Researcher: How does a binder grip a surface that mixes exposed aromatic rings, loop backbone and charged arginines? Covering the rings keeps water off them, but any polar group that loses its water needs a new partner. The target is a glutaredoxin from Gammaproteobacteria, and the design is a 76-residue minibinder.

Target sequence: MSNIIIYTTAYCPYCVHAKRLLDSKTIEYTEISVGSDPTKRADMMQKSQRRTVPQIFNGDTHIGDCMELYGFESDGTLDKLLA

Starting binder: QSAKEIYIPFYQSLQYYPMIGDYRAFRINIERAIKAAKKNGEEELLKRMLYLRKNPKDIKAIEDLIIMLDMILEKQ

This is the structural model for those sequences.
Amino acid sequence: MSNIIIYTTAYCPYCVHAKRLLDSKTIEYTEISVGSDPTKRADMMQKSQRRTVPQIFNGDTHIGDCMELYGFESDGTLDKLLA
Amino acid sequence: QSAKEIYIPFYQSLQYYPMIGDYRAFRINIERAIKAAKKNGEEELLKRMLYLRKNPKDIKAIEDLIIMLDMILEKQ
Repeated sequence: MSNIIIYTTAYCPYCVHAKRLLDSKTIEYTEISVGSDPTKRADMMQKSQRRTVPQIFNGDTHIGDCMELYGFESDGTLDKLLA
Repeated sequence: QSAKEIYIPFYQSLQYYPMIGDYRAFRINIERAIKAAKKNGEEELLKRMLYLRKNPKDIKAIEDLIIMLDMILEKQ
């Protein structure tokens, strides 16, 4: 079973786009807001090696940011990554 | 116009303009944000915005400012 996690902030437009794609595929995900929480942002950065949101994971596997998520959808590999 | 009403569009333009090249919106929003930061005495924010206005392609500076604004916009 998948464990989809998305790290977000409140006003992030690419977070909205990423969630829209996941919603369109009926994916259940846990949203972790990192806005004013330095500990959650540090955890995201350690796990993804990225500084900004969104970042999408399946368990401990880093899938990518918004553009990467849409890229995987476009090339037909996203469903496997989300499984 | 409140600070949030000015900083939110600027924050969002920071994420868009390096990807889609929409520098017009960025230039409008950063000037408004600079004016607001001066009025509100937000010295560190202002310093970063002035640097980015001169160096709009510096990706690390863009990311630093996005992260700083995340904290500012979501604080209570």

Modeller: Every structure here, and every gain or loss in binding, is a computational estimate rather than a measurement. Initially, binder helix 1 lies against target Y11, C12, P13 and Y14. On binder helix 4, E63 and D64 pair with target R51, D70 pairs with target R41, and E74 hydrogen-bonds to the backbone of target A10. Each variant is built on the best binder so far, the parent sequence, and compared with it.

Researcher: Does P9K/Q15H give the target a stronger partner?

Modeller: Yes, a much stronger one is predicted, and both edits are kept. Binder H15 retains glutamine's contacts with target P13 and Y14 and adds C12, while binder K9, like the proline, has no lasting contact. Binder I66 now meets target T52, and binder Y16 loses its hydrogen bond to target H17. The histidine ring may fit better, and removing proline may steady helix 1, but the effects cannot be separated.

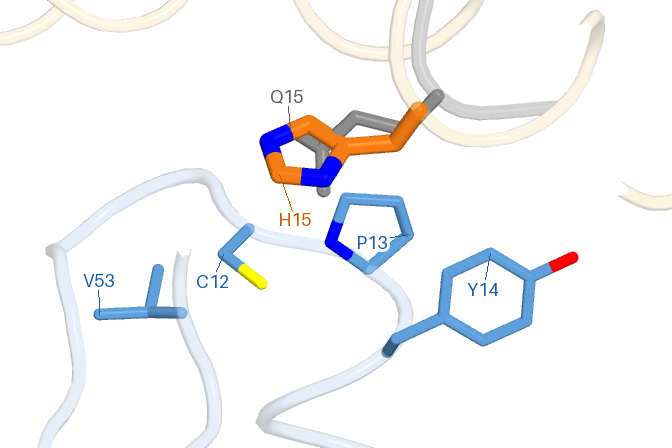
Q15H is shown with the old side chain gray, the new one orange, and target C12, P13, Y14 and V53 blue. Each close-up shows one of several predicted models, with close polar atoms joined by dashes; the text goes by what most predictions agree on, which may be fewer bonds.

Researcher: Can I order Y11N/M19F/E43K/M71F without worrying about losing binding?

Modeller: Yes, binding is expected to improve, and this becomes the parent sequence. Binder F19 keeps target Y14 and also reaches M67. Binder F71 stays against target S36 and adds a backbone-to-backbone hydrogen bond with G35. Binder N11 gives up tyrosine's hydrogen bond to target T9 and its packing against target Y11 and C12, while position 43 remains off the interface. Some contacts elsewhere disappear too, so the phenylalanines may be outweighing those losses.

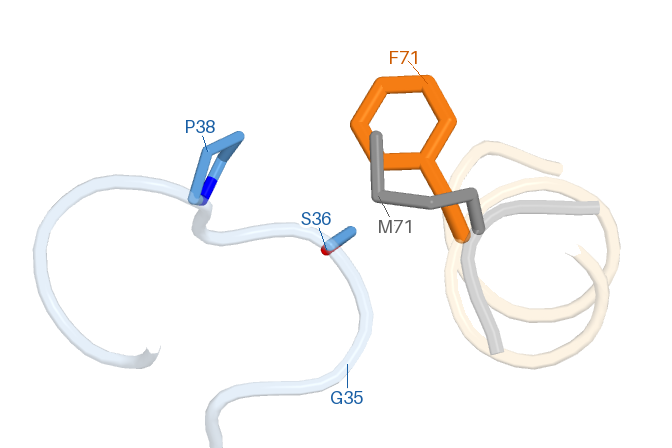
M71F is shown beside target G35, S36 and P38.

Researcher: Would you tag Y16W/D70K/E74Q as better, worse or a tie?

Modeller: Far worse in the prediction, with no reliable bound arrangement. In the parent sequence, Y16 rests on target P13 and Y14, D70 pairs with target R41, and E74 bonds to target A10. Lysine facing arginine is a plausible problem, though the larger ring and the neutralised glutamate could contribute.

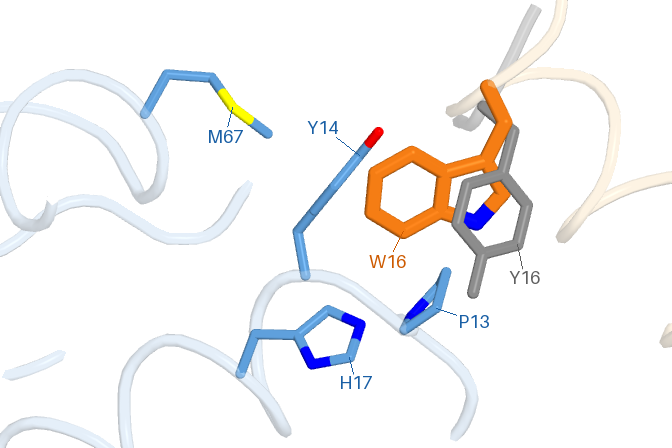
Y16W is overlaid on the parent sequence's pose, near target P13, Y14, H17 and M67.

Researcher: Does I67T/K75H favour binding or disfavour it?

Modeller: It is predicted to disfavour it strongly. Binder I67 lies against both target R41 and R51, whereas threonine gains a hydrogen bond to R41 but leaves R51. Binder H75 makes fuller contact with target S36 than lysine does. Arginine has a hydrocarbon stem, and the new contacts may not repay the loss of nonpolar packing there.

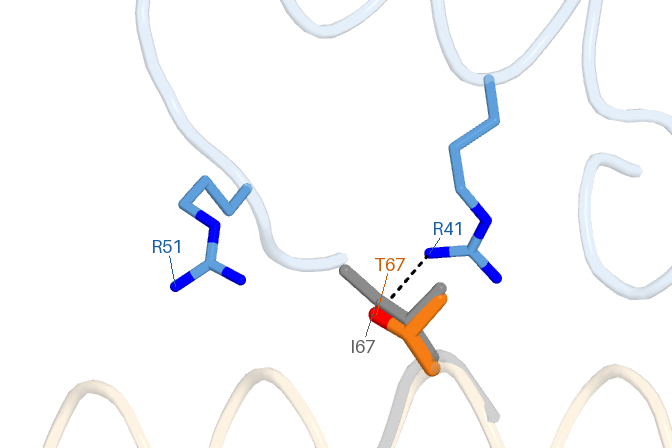
I67T is shown with target R41 and R51.

Researcher: What does F19Y/K60Q/E63G/D64R do to target engagement?

Modeller: Much weaker engagement is expected, and the binder cannot be placed with confidence. The edits remove both acids that pair with target R51 and put a positive charge in place of one. That probably outweighs any relief from removing binder K60 near the same arginine. The effect of the added hydroxyl near target Y14 is unclear.

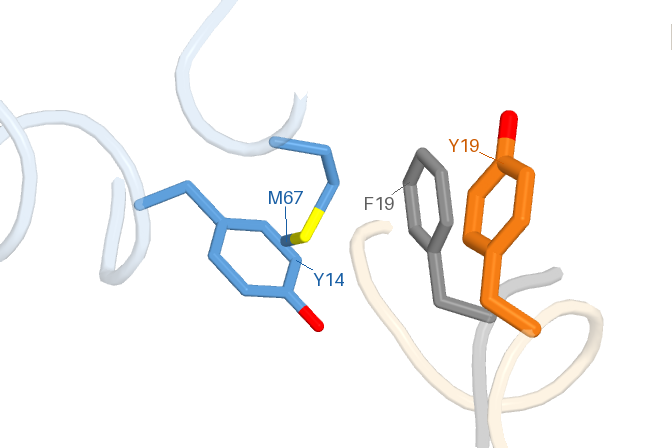
F19Y is overlaid on the parent sequence's pose, near target Y14 and M67.

Researcher: Does H15F/R48K/K60N/F71M make a stronger partner?

Modeller: No, a weaker one is predicted. Binder F15 adds target Y14 to its contacts, but binder F19 loses that ring. Binder M71 only grazes target G35 and P38, without phenylalanine's backbone hydrogen bond or S36 packing, which may explain the decline. Binder N60 removes a positive charge near target R51 but hardly reaches it, and position 48 stays out of contact.

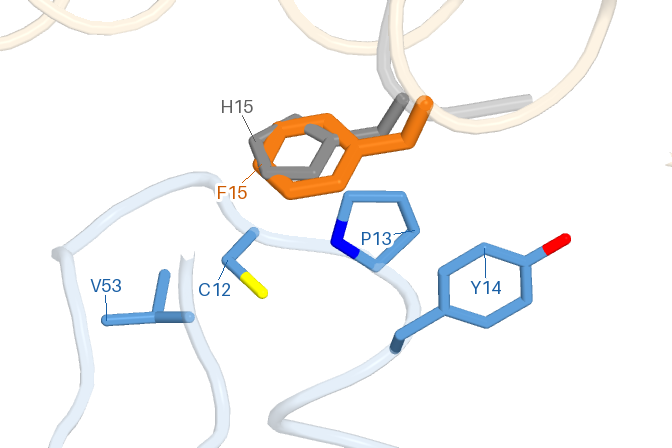
H15F is shown with target C12, P13, Y14 and V53.

Researcher: Is F19W/E63G/I67H safe to order?

Modeller: No, predicted binding drops sharply. Binder W19 keeps target Y14 and M67, and binder H67 still meets both arginines, adding hydrogen bonds to target R41 and the R51 backbone. Binder G63, however, loses the salt bridge to target R51 and the packing against T52. That loss, or glycine's tendency to loosen helices, may dominate.

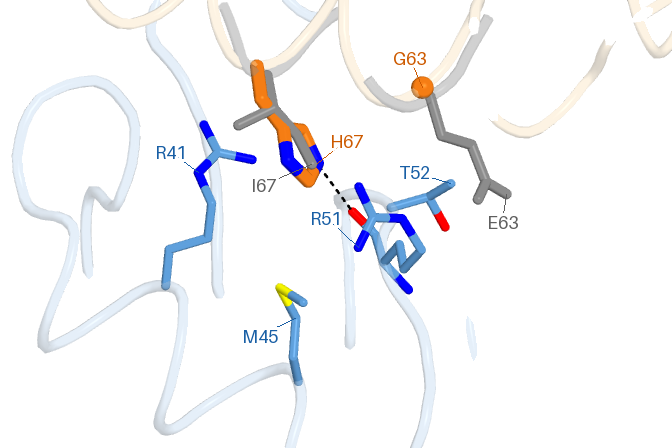
I67H and E63G are shown with target R41, M45, R51 and T52.

Researcher: Better, worse or a tie for I8K/E63K/F71I/L73A?

Modeller: Much worse, as modelled, and no dependable complex emerges. Binder I8 and L73 normally lie against target Y11, and lysine and alanine would probably cover that ring less well. E63K also reverses the charge facing target R51, while F71I removes the ring beside target S36.

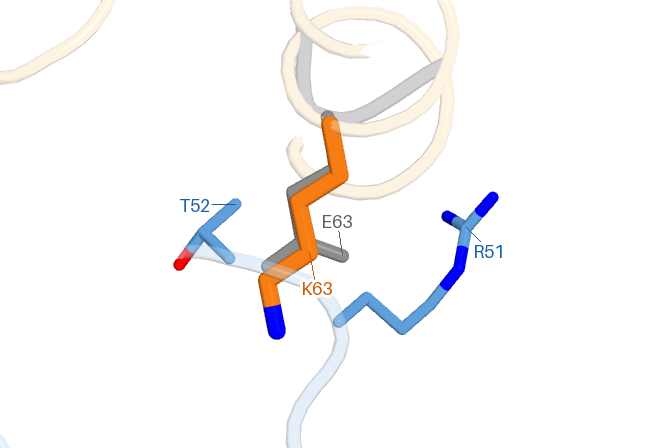
E63K is overlaid on the parent sequence's pose, near target R51 and T52.

Researcher: Is binding favoured by E63W/E74S?

Modeller: It is heavily disfavoured in the prediction, leaving the binder's placement uncertain. Tryptophan cannot replace the salt bridge to target R51, and serine is probably too short to reach the backbone of target A10 as glutamate does.

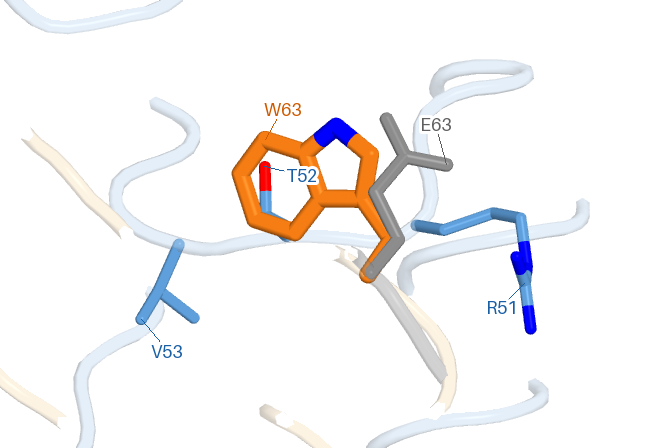
E63W is overlaid on the parent sequence's pose, near target R51, T52 and V53.

Researcher: Predict the consequence of P18K/R48K/K60N for engagement.

Modeller: Stronger engagement is predicted, and these edits join the parent sequence. Binder K18 hydrogen-bonds to target T52, where proline has no stable contact. Binder N60 replaces a like-charge encounter with a backbone hydrogen bond to target R51, while position 48 remains uninvolved. Binder H15 regains target Y14 and binder I66 regains target T52, though binder F19 leaves target M67. R48K and K60N also occur in an earlier losing variant, so either P18K matters or the other edits there mask their benefit.

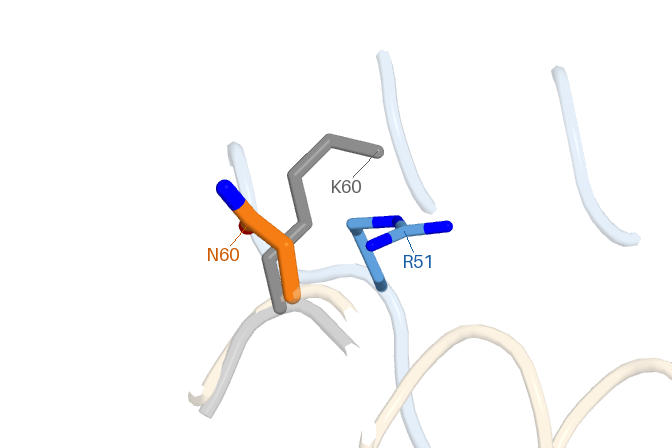
K60N is shown beside target R51.

Researcher: Does the target get a stronger partner from F19V/E63D/L73K?

Modeller: No, a far weaker one is expected, with no trustworthy binding geometry. Valine offers target Y14 less surface than phenylalanine, and lysine brings charge to leucine's place against target Y11. Aspartate preserves the negative charge near target R51, but its shorter reach may not suffice.

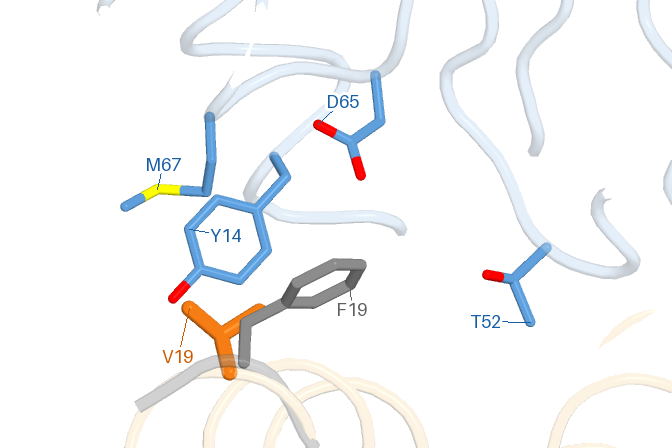
F19V is overlaid on the parent sequence's pose, near target Y14, T52, D65 and M67.

Researcher: Can I order I8V/I67L/D70A/F71Q and keep binding?

Modeller: No, computed binding falls steeply, and the complex is poorly defined. Alanine cannot form aspartate's salt bridge to target R41. The other edits alter side chains resting on target Y11, both arginines and S36, so the damage may be shared.

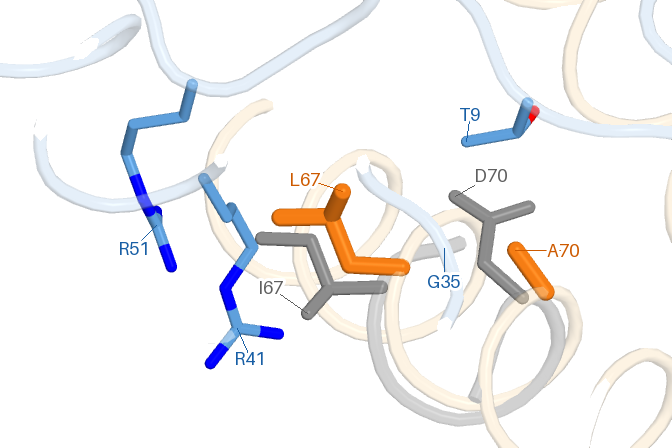
D70A and I67L are shown with target T9, G35, R41 and R51.

Researcher: Which tag fits K4M/D70I/E74I?

Modeller: Worse by a wide predicted margin, without a settled pose. Binder K4 only brushes target Y11, so suspicion falls on the acids. Isoleucine side chains can neither pair with target R41 nor hydrogen-bond to the backbone of target A10.

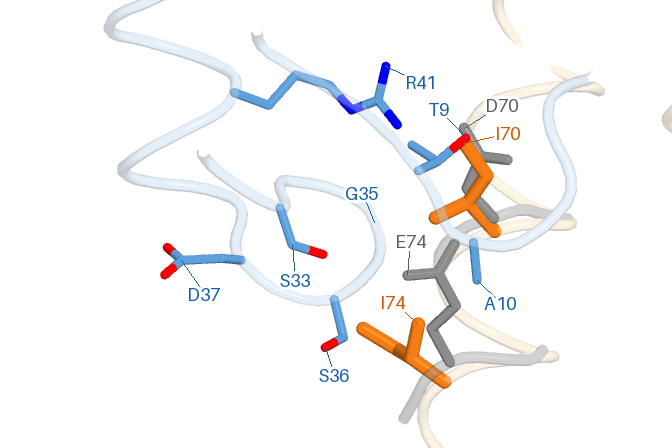
E74I and D70I are overlaid on the parent sequence's pose, near target T9, A10, G35, S36 and R41.

Researcher: Does D70E/L73I/E74Y favour or disfavour binding?

Modeller: It greatly disfavours predicted binding, and the new contacts cannot be read reliably. Binder position 70 stays acidic, but tyrosine may not fit where E74 nestles against target T9, A10 and G35. The longer acid near target R41 and the altered branching near target Y11 could also matter.

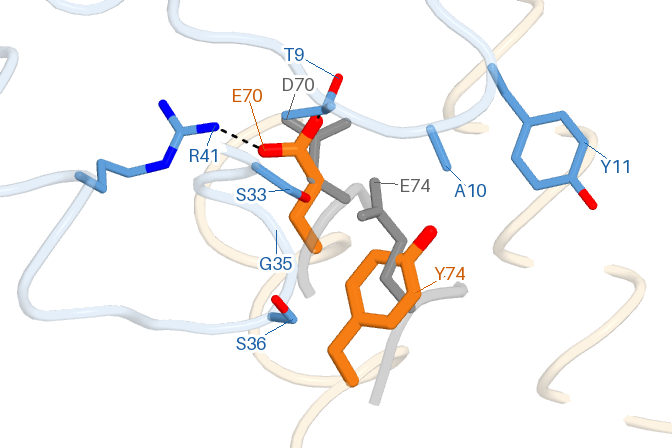
E74Y and D70E are shown with target T9, A10, G35, S36 and R41.

Researcher: What happens to engagement with I8V/F19P/E63R?

Modeller: It is expected to weaken greatly, with no convincing docked structure. Proline removes the ring against target Y14 and may distort binder helix 1. Arginine puts a like charge opposite target R51, and valine trims the side chain against target Y11.

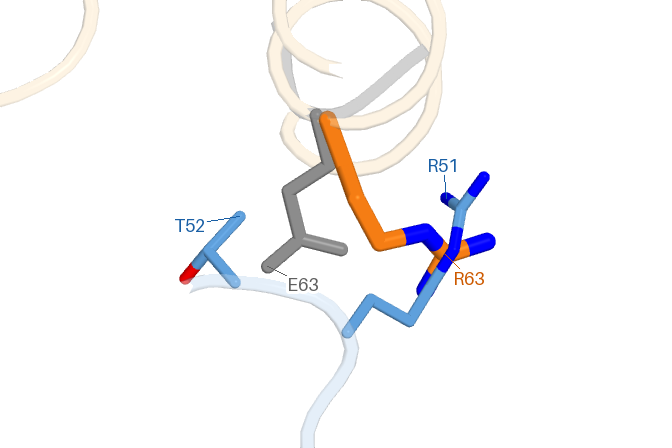
E63R is overlaid on the parent sequence's pose, near target R51 and T52.

Researcher: Is N60L/D70Q a stronger partner than the parent sequence?

Modeller: No, it is modelled as much weaker, and its position on the target is unresolved. Glutamine can hydrogen-bond but lacks the charge that suits target R41. Binder N60 meets target R51 through a backbone hydrogen bond, so leucine's effect is harder to infer.

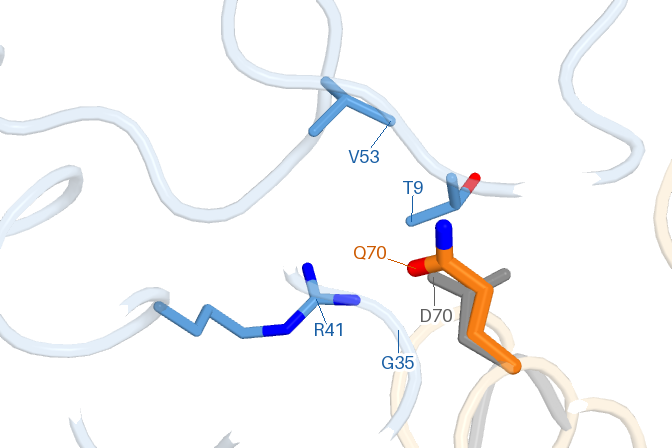
D70Q is overlaid on the parent sequence's pose, near target T9, G35, R41 and V53.

Researcher: Could I order D64L/D70G/F71Y/L73H without losing binding?

Modeller: No, a large drop is predicted, with no clear bound state. The edits remove acids that pair with target R51 and R41, plausibly leaving both less well compensated. The side chains against target S36 and Y11 change too, so no single edit takes the blame.

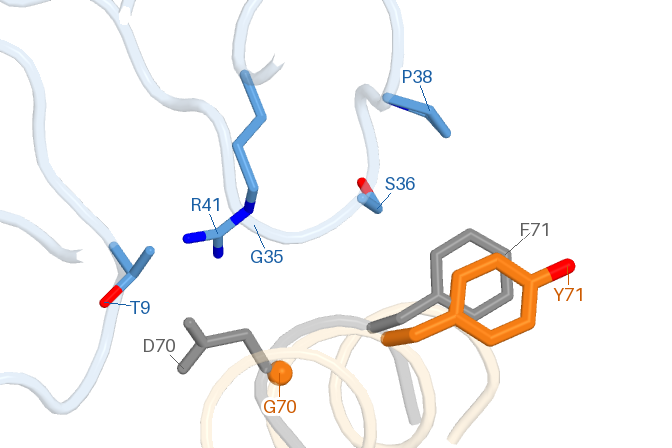
D70G and F71Y are overlaid on the parent sequence's pose, near target T9, G35, S36, P38 and R41.

Researcher: Is I8V/N11Y/D70E/F71E better, worse or a tie?

Modeller: Worse, by prediction. Binder V8 still meets target Y11, binder E70 keeps the salt bridge to target R41, and the restored tyrosine recovers its contacts with target T9, Y11 and C12. But binder E71 only skims target G35, losing the backbone hydrogen bond and S36 packing. Binder H15, N60 and E74 also shed contacts. As with F71M, replacing phenylalanine may be costly, although neither variant isolates it.

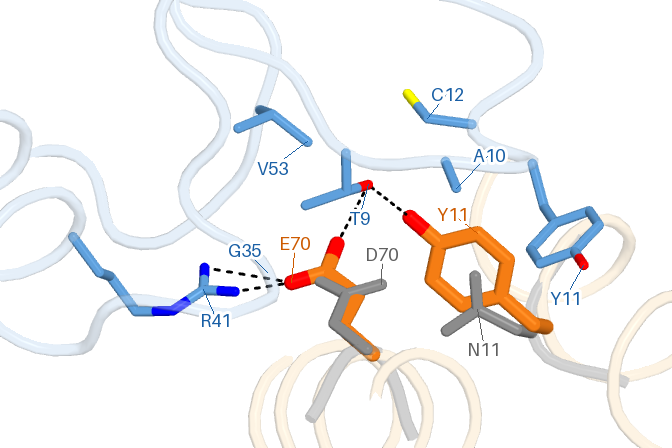
D70E and N11Y are shown with target T9, Y11, C12, G35 and R41.

Researcher: Which design comes out best overall?

Modeller: The one carrying P9K/Y11N/Q15H/P18K/M19F/E43K/R48K/K60N/M71F. It is predicted to bind far better than the start, with a confidently modelled interface.

Final binder: QSAKEIYIKFNQSLHYYKFIGDYRAFRINIERAIKAAKKNGEKELLKKMLYLRKNPKDINAIEDLIIMLDFILEKQ

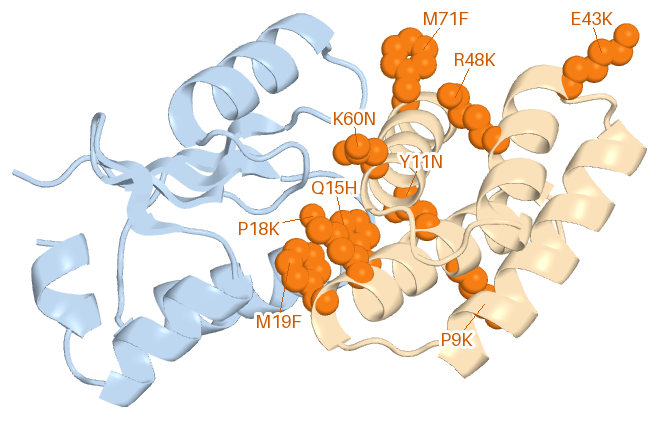
The final complex is shown with the target pale blue, the binder pale orange, and side chains that differ from the start as orange spheres.

Researcher: What does this target want from a binder?

Modeller: The predictions favour rings at binder positions 15, 16 and 19, here histidine, tyrosine and phenylalanine, over the target's C12, P13 and Y14 patch. Target Y11 takes nonpolar packing from binder I8 and L73, plus a hydrogen bond to its backbone from binder Q12.

On helix 4, they favour acids at 63 and 64 for target R51 and at 70 for target R41, with binder I67 against both arginines. Binder F71 and E74 engage the target backbone at G35 and A10. Polar binder K18 and N60 and nonpolar I66 complete the contacts around target R51 and T52.

Because the edits come in groups, these individual preferences are inferences. Still, the predictions argue against neutralising or reversing those acids, placing glycine in helix 4, or trading nonpolar packing at position 67 for extra hydrogen bonds.